Shaping a nanobody against a bacterial UPF0102 protein

An isoleucine on one helix of the bacterial UPF0102 protein GTO29_16340 stands out in this site, ringed by side chains of the starting nanobody. Nearby, a target strand offers its backbone for hydrogen bonding. All structures and outcomes here are computed predictions, not laboratory measurements.

Target sequence: MASTRQIGELGERIAEAFLKIKGYQLVKRNYRYAGREIDLLVKKGCILVAVEVKLRRGSRFGAAAEAVDARKLERIRTALQGLLSAACKALTPRIDLVVVDFAEDEREMLVTHIEGVS

Starting nanobody: EVQLVESGGGLVQPGGSLRLSCAASGYTSNLWFMGWYRQAPGKGREFVAAIRTDGITVYADSVKGRFTISRDNSKNTVYLQMNSLRAEDTAVYYCAAFFGPDTSRLYWGQGTQVTVSS

Folding the sequences together gives this model.
């Protein structure tokens, strides 16, 4: 039986594949720090990127991406700053949004990657 | 409008091999990469493999070393060579095509059944 978790995991796997094709290296899936979670942690060069993945279905297909909730952005930033404080090398932090839109008939999907949402 | 036609599915014994193909037709300008996802009964759809138009490939960990994705640039066709098949590879395999590098549209085929059984 498909669950909210299974649906979110599909979106995350699609986003991961998309980012890898764009040249990002996966660092960690579902990274947790101090009770906060980052869906995908990736890097490209010296840029360490926390990626928030949103899956949208049905009537929202193709709609403009909504802003990430400010409280969620703050939690992600705190987790990323904690990670950078422990890093041995200087890395530039960034937060990205990947929106995975799924058409109602599930035959079409749109992937939108927005760099630097905070 | 894009059409994706999968073929090559079937019944095979454990340890056997199958070769899937997927041809993209219609409006194929800006085709960026093609790939395969699969969905087993009662489970969510998961990524299998993708190949970008310049030949860069990405594989899911569960199939790496057993599956090989390739493409024929002249026909907008991708192939998935599946070797050392296991019962857990049983699924409907869906071809997927992504367009554009910035905002990608993803189209699915109708799927082809792969059954690995004694």
């Amino acid at each position: 039986m498909a669950s909210t978790r299974q649906i979110g995991e599909l979106g995350e796997r699609i986003a991961e594949a998309f980012l890898k094709i764009k040249g990002y290296q996966l660092v960690k899936r579902n990274y947790r720090y101090a009770g906060r979670e980052i869906d995908l942690l990736v890097k490209k060069g010296c840029i360490l990127v926390a990626v928030e993945v949103k899956l949208r279905r049905g009537s929202r297909f193709g709609a403009a991406a909504e802003a990430v909730d400010a409280r969620k952005l703050e939690r992600i930033r705190t987790a990323l700053q904690g990670l950078l404080s422990a890093a041995c090398k200087a890395l530039t932090p960034r937060i990205d949004l990947v929106v995975v839109d799924f058409a109602e008939d599930e035959r079409e999907m749109l992937v939108t990657h927005i760099e630097g949402v905070s | 409008e894009v059409q994706l036609v999968e073929s090559g599915g079937g019944l095979v014994q454990p340890g056997g091999s199958l070769r899937l193909s997927c041809a993209a037709s219609g409006y194929t300008s800006n085709l960026w990469f093609m790939g395969w996802y699969r969905q087993a009964p009662g489970k969510g759809r998961e990524f299998v493999a993708a190949i970008r138009t310049d030949g860069i490939t990405v594989y899911a960990d569960s199939v790496k070393g057993r599956f090989t994705i390739s493409r024929d640039n002249s026909k907008n066709t991708v192939y998935l060579q599946m070797n050392s098949l296991r019962a857990e590879d049983t699924a409907v395999y869906y071809c997927a095509a992504f367009f554009g590098p910035d905002t990608s549209r993803l189209y699915w085929g109708q799927g082809t059944q792969v059954t690995v059984s004694s």

Numbering runs sequentially along each chain, without an antibody scheme. The isoleucine is target Ile21, which shares its helix with Ile14, Ala17, Phe18 and Lys22. The nanobody's CDR1, CDR2 and framework cover this face, while CDR3 pairs with the strand bearing target Met109 and Val111. Each candidate is made from, and compared with, the baseline, the best design so far.

For glycine in place of Arg52 in CDR2, the model expects binding to hold. The arginine lies against target Ile21 and hydrogen-bonds to its backbone, while glycine makes no lasting contact. Binder Phe98 trades target Val111 for Ile21, which may compensate. The baseline stays.

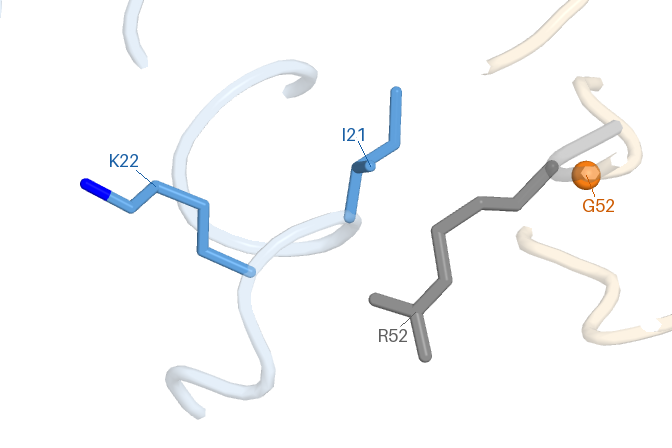
Glycine in place of Arg52 near target Ile21 and Lys22, with the old side chain gray, the new one orange and target residues blue. The close-ups each come from a single predicted structure, whose polar contacts are dashed; the text goes by what most predictions agree on, which may be fewer bonds.

The candidate with leucine in place of Phe98 in CDR3 is probably a weaker binder than the baseline. The phenyl ring touches target Phe18 and Val111, linking helix and strand. With leucine the model cannot settle on a pose, perhaps because the smaller side chain spans that gap poorly.

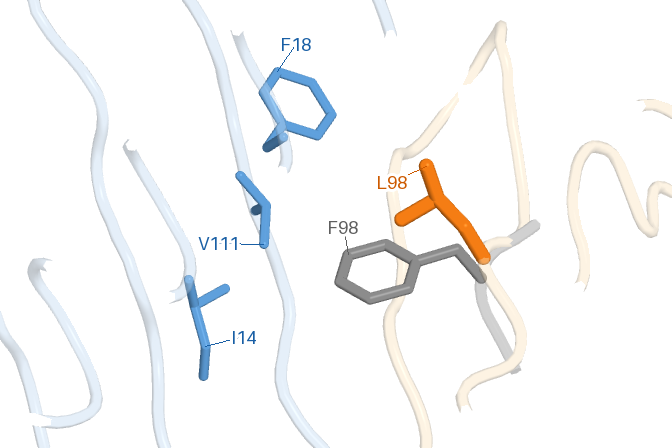
Leucine in place of Phe98, with target Ile14, Phe18 and Val111.

Our model suggests that arginine in place of Phe33 in CDR1 greatly hinders recognition of the target. The phenylalanine rests on target Ile21, and the variant has no reliable pose. Burying a charge against this hydrophobic surface is a likely cost.

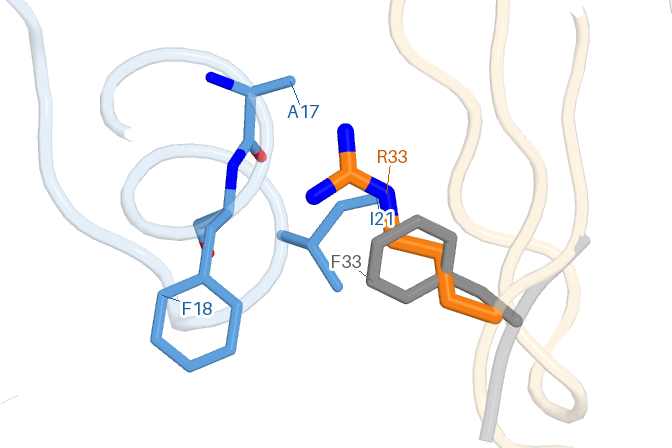
Arginine in place of Phe33, overlaid on the earlier pose beside target Ala17, Phe18 and Ile21.

For valine in place of Arg52 together with methionine in place of Leu106 in CDR3, the model expects binding to fall. Valine cannot make the arginine's side-chain hydrogen bond, and methionine alters a residue that touches target Met109 and bonds to its backbone. The pose is uncertain, and neither substitution can be blamed alone.

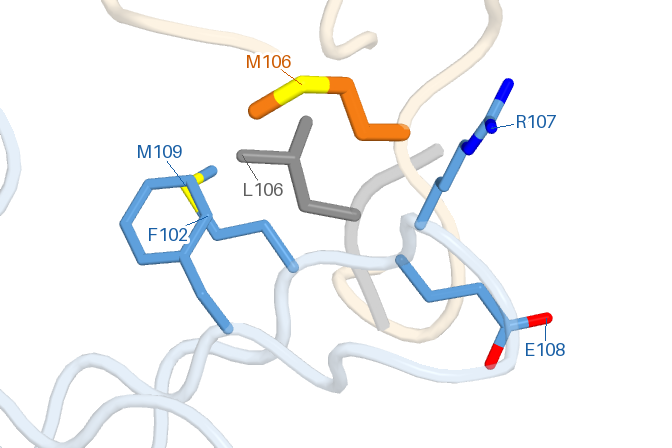
Methionine in place of Leu106, with target Arg107, Glu108 and Met109.

With proline in place of Ser104 in CDR3, the nanobody is probably the weaker binder. The serine shares a backbone hydrogen bond with target Val111. Proline lacks an amide hydrogen and restricts the backbone, so it may disrupt the strand pairing, though no dependable pose shows this.

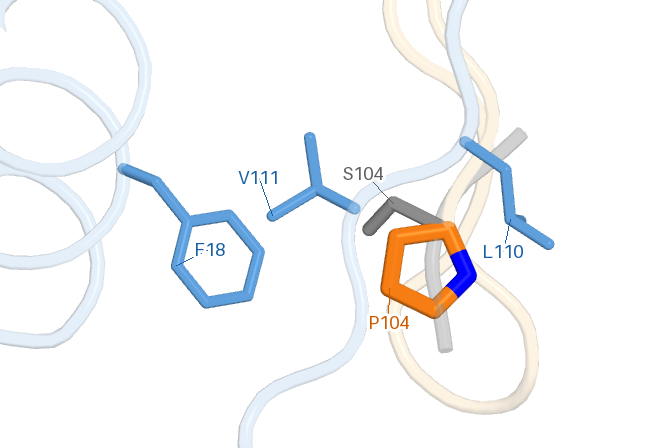
Proline in place of Ser104, with target Phe18, Leu110 and Val111.

The model suggests that isoleucine in place of Leu106 leaves recognition about the same. It keeps both the packing and the backbone bond with target Met109 and also reaches Ile14 and Val111, while binder Phe98 loses Val111. Contacts appear to be redistributed without net gain, and the baseline stands.

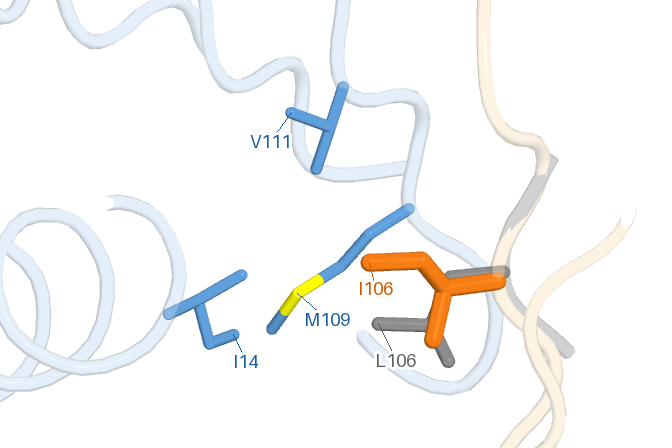
Isoleucine in place of Leu106, with target Ile14, Met109 and Val111.

For aspartate in place of Ser104 with serine in place of Tyr107, both in CDR3, predicted binding falls. One substitution puts a charge at the pairing with target Val111, and the other removes a ring that lies on target Glu108. Without a trustworthy pose, their effects cannot be separated.

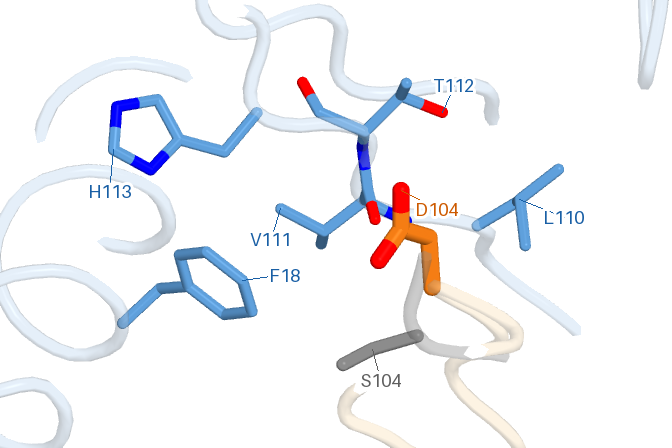
Aspartate in place of Ser104, overlaid on the earlier pose near target Phe18, Val111 and His113.

The candidate with leucine in place of Phe98 and phenylalanine in place of Leu106 is probably weaker than the baseline. Its placement is unresolved. Leucine at 98 is already unfavorable alone, and moving the ring to the position facing target Met109 does not appear to rescue it.

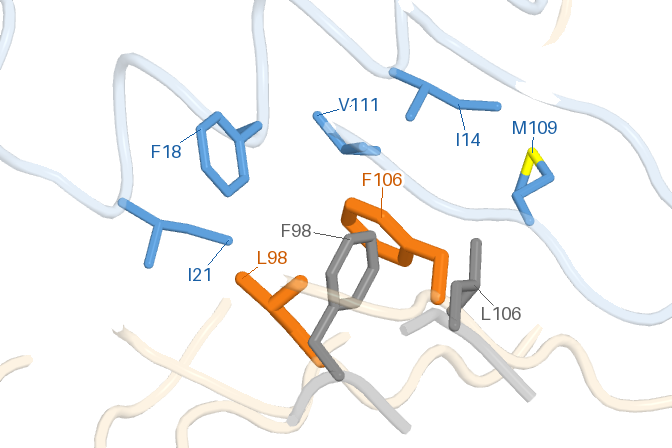
Phenylalanine in place of Leu106 and leucine in place of Phe98, with target Phe18, Met109 and Val111.

Our model suggests that histidine in place of Tyr107 does little to recognition. Tyrosine lies against target Glu108, whereas histidine only grazes target Arg107 and Glu108. That packing seems to contribute little, and the baseline is unchanged.

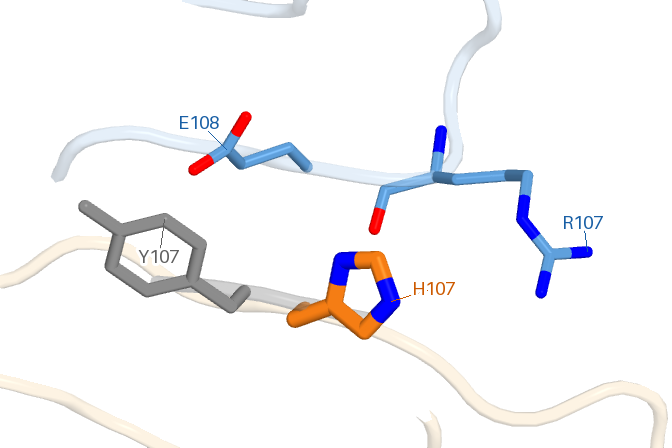
Histidine in place of Tyr107, with target Arg107 and Glu108.

For glycine in place of Leu106, the model expects binding to rise. The backbone bond to target Met109 survives, and binder Phe98 shifts from Val111 to Met109, replacing the leucine's packing. Removing the side chain may let the ring settle more comfortably. This candidate becomes the baseline.

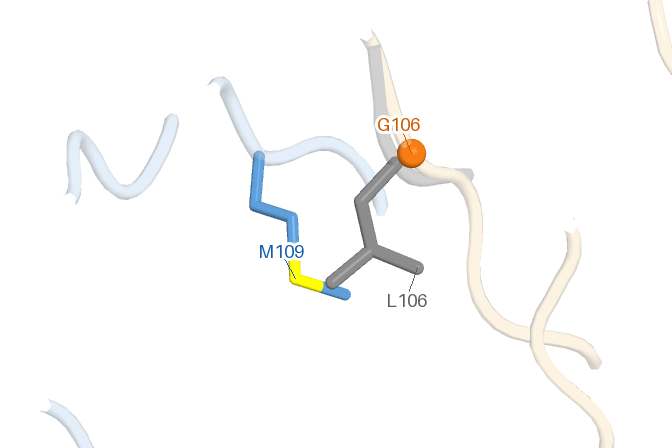
Glycine in place of Leu106, with target Met109.

With methionine in place of Phe33 and arginine in place of Ala50 in CDR2, the nanobody is probably a far weaker binder. Both original residues touch target Ile21, and the variant finds no convincing pose. A long, charged side chain may not fit where alanine sits, but the methionine could also contribute.

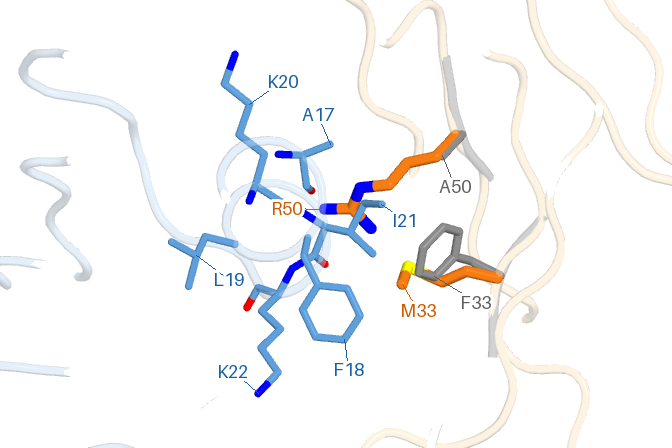
Arginine in place of Ala50 and methionine in place of Phe33, overlaid on the earlier pose near target Phe18 and Ile21.

The model suggests that tryptophan in place of Arg52 severely hinders recognition. The indole replaces a flexible side chain that bonds to the backbone of target Ile21, and the pose becomes uncertain. Since glycine was tolerated here, rigid bulk is a likelier cause than the missing bond.

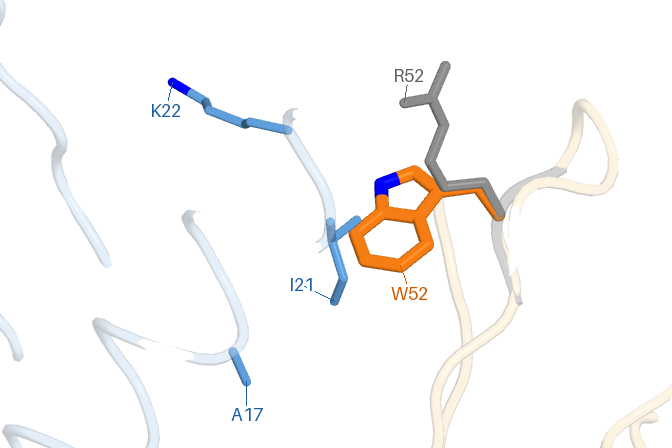
Tryptophan in place of Arg52, overlaid on the earlier pose beside target Ala17, Ile21 and Lys22.

For arginine in place of Pro101 with histidine in place of Thr103, both in CDR3, predicted binding rises. Like the proline, the arginine only brushes target Phe18 and Lys22. Histidine meets target Thr112 where threonine met Leu110, and binder Asp102 gains a salt bridge with target Lys22. That charge pair may explain the gain, though neither substitution can take sole credit. Both enter the baseline.

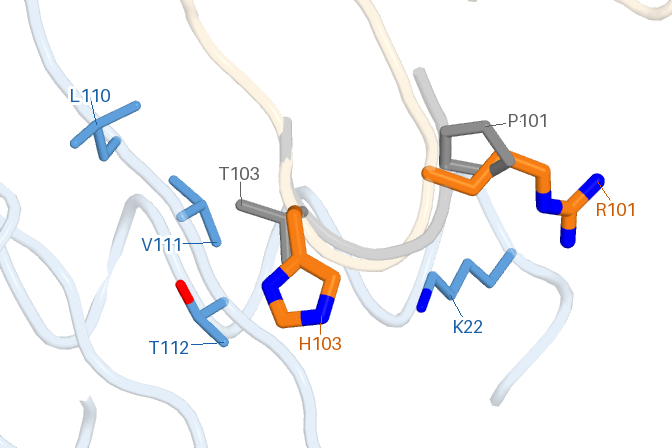
Histidine in place of Thr103 and arginine in place of Pro101, with target Lys22, Leu110 and Thr112.

The candidate with phenylalanine in place of Tyr107 is probably as good a binder as the baseline. Its ring still lies on target Glu108, although binder Arg105 loses its packing there. The hydroxyl seems dispensable, and the baseline keeps tyrosine.

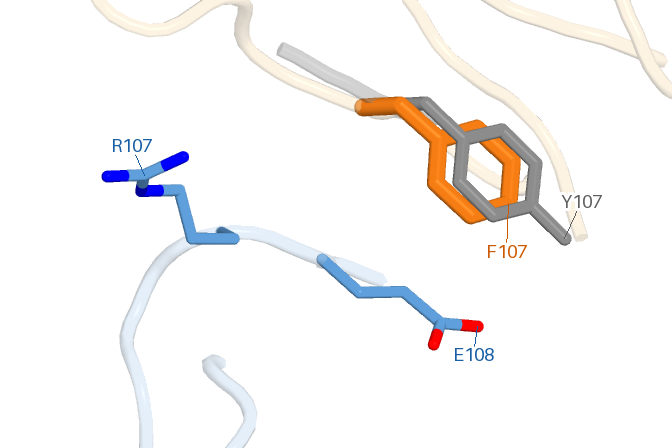
Phenylalanine in place of Tyr107, with target Arg107 and Glu108.

Our model suggests that glycines in place of both Arg101 and Ser104 hinder recognition. Position 104 keeps its backbone bond with target Val111 but loses the serine's contact with Phe18, and position 101 no longer skims target Lys22. Lost packing or a floppier loop could be responsible, and the two substitutions are not separated.

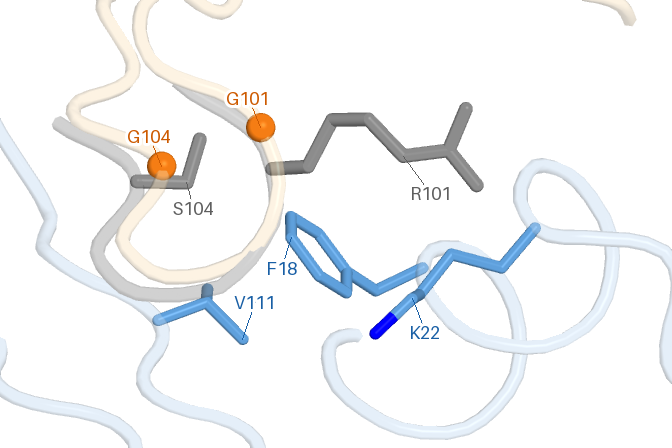
Glycines in place of Ser104 and Arg101, with target Phe18, Lys22 and Val111.

For aspartate in place of Trp32 in CDR1, the model expects binding to fall. The indole covers target Phe18, Ile21 and Lys22, while aspartate keeps no stable contact. Binder Ala50 also loses Ile21, and Phe98 trades Phe18 for Val111, suggesting that tryptophan helps organize the hydrophobic cluster.

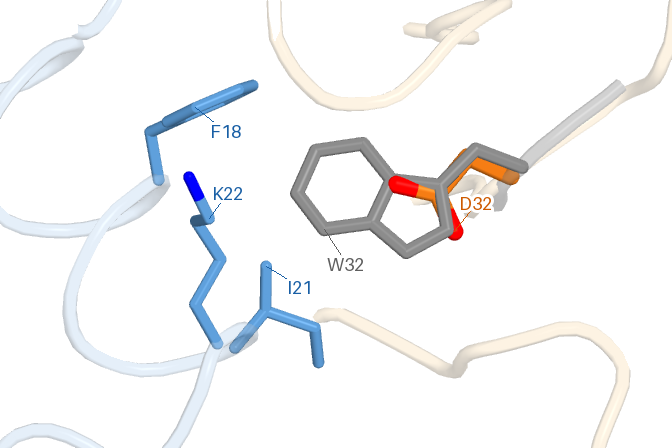
Aspartate in place of Trp32, with target Phe18, Ile21 and Lys22.

With leucine in place of Phe33, the nanobody is probably the stronger binder. Both side chains touch target Phe18 and Ile21. Elsewhere, binder Tyr37 gains target Leu10, Ala50 loses Ile21, and Arg101 approaches the like charge of target Lys22. These mixed changes do not clearly explain the gain, though leucine may simply fit better. It joins the baseline.

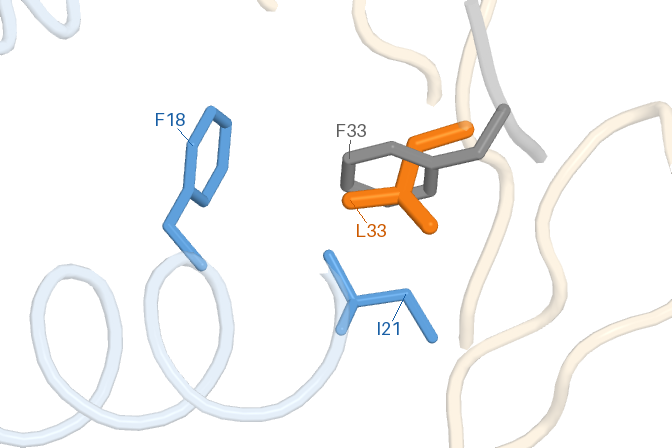
Leucine in place of Phe33, with target Phe18 and Ile21.

The model suggests that aspartate in place of Arg101 leaves recognition much as it is. Packing and like-charge proximity to target Lys22 give way to a hydrogen bond from the binder's backbone to that lysine. Charge at this position seems to matter little, and arginine stays.

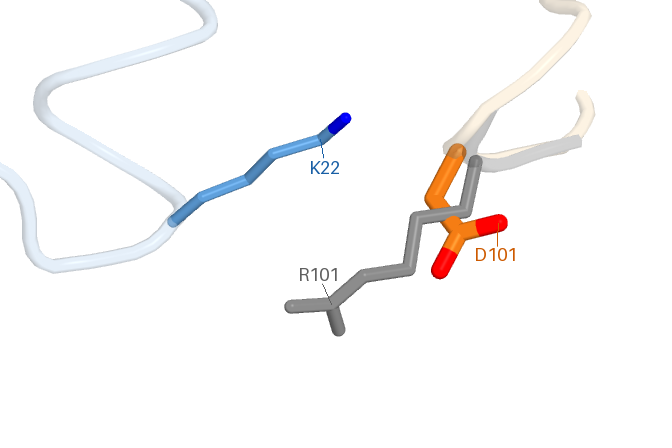
Aspartate in place of Arg101, with target Lys22.

For serine in place of Arg105 in CDR3, predicted binding holds. The salt bridge with target Glu108 disappears, serine barely reaches target Met109 and Leu110, and binder His103 loses target Thr112. The bridge may be worth little because water competes for both charges. The baseline is retained.

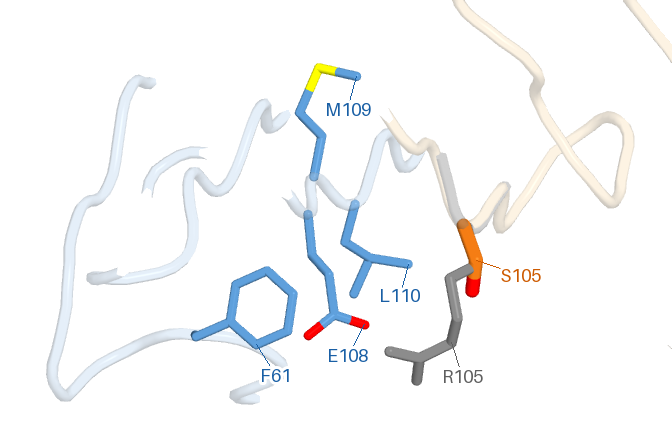
Serine in place of Arg105, with target Glu108, Met109 and Leu110.

The best design overall carries Leu33, Arg101, His103 and Gly106. It is predicted to bind far better than the start, with moderate confidence in its interface.

Final nanobody: EVQLVESGGGLVQPGGSLRLSCAASGYTSNLWLMGWYRQAPGKGREFVAAIRTDGITVYADSVKGRFTISRDNSKNTVYLQMNSLRAEDTAVYYCAAFFGRDHSRGYWGQGTQVTVSS

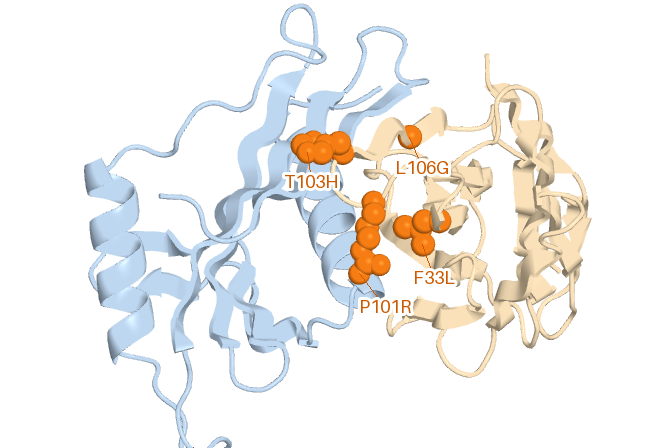
The final complex, with the target pale blue, the binder pale orange and side chains that differ from the start as orange spheres.

The predictions favor hydrophobic cover for target Phe18 and Ile21: a broad tryptophan at binder position 32, leucine at 33, and phenylalanine at 98 linking the helix to target Met109 and Val111. Framework Tyr37, Arg45 and Phe47 extend this cover along the helix, though they are untested. They also favor backbone pairing from binder Asp102, Ser104, Gly106 and Trp108 to target His113, Val111, Met109 and Arg107, respectively, with glycine the best residue tried at 106. The salt bridge from binder Asp102 to target Lys22 accompanies a predicted gain, while binder positions 101, 105 and 107 tolerate some variation.

The predictions disfavor aspartate at binder position 32, arginine at 33, tryptophan at 52, leucine at 98 and proline at 104. Arginine at 50 and aspartate or glycine at 104 are also suspect, although each is tested only alongside another substitution.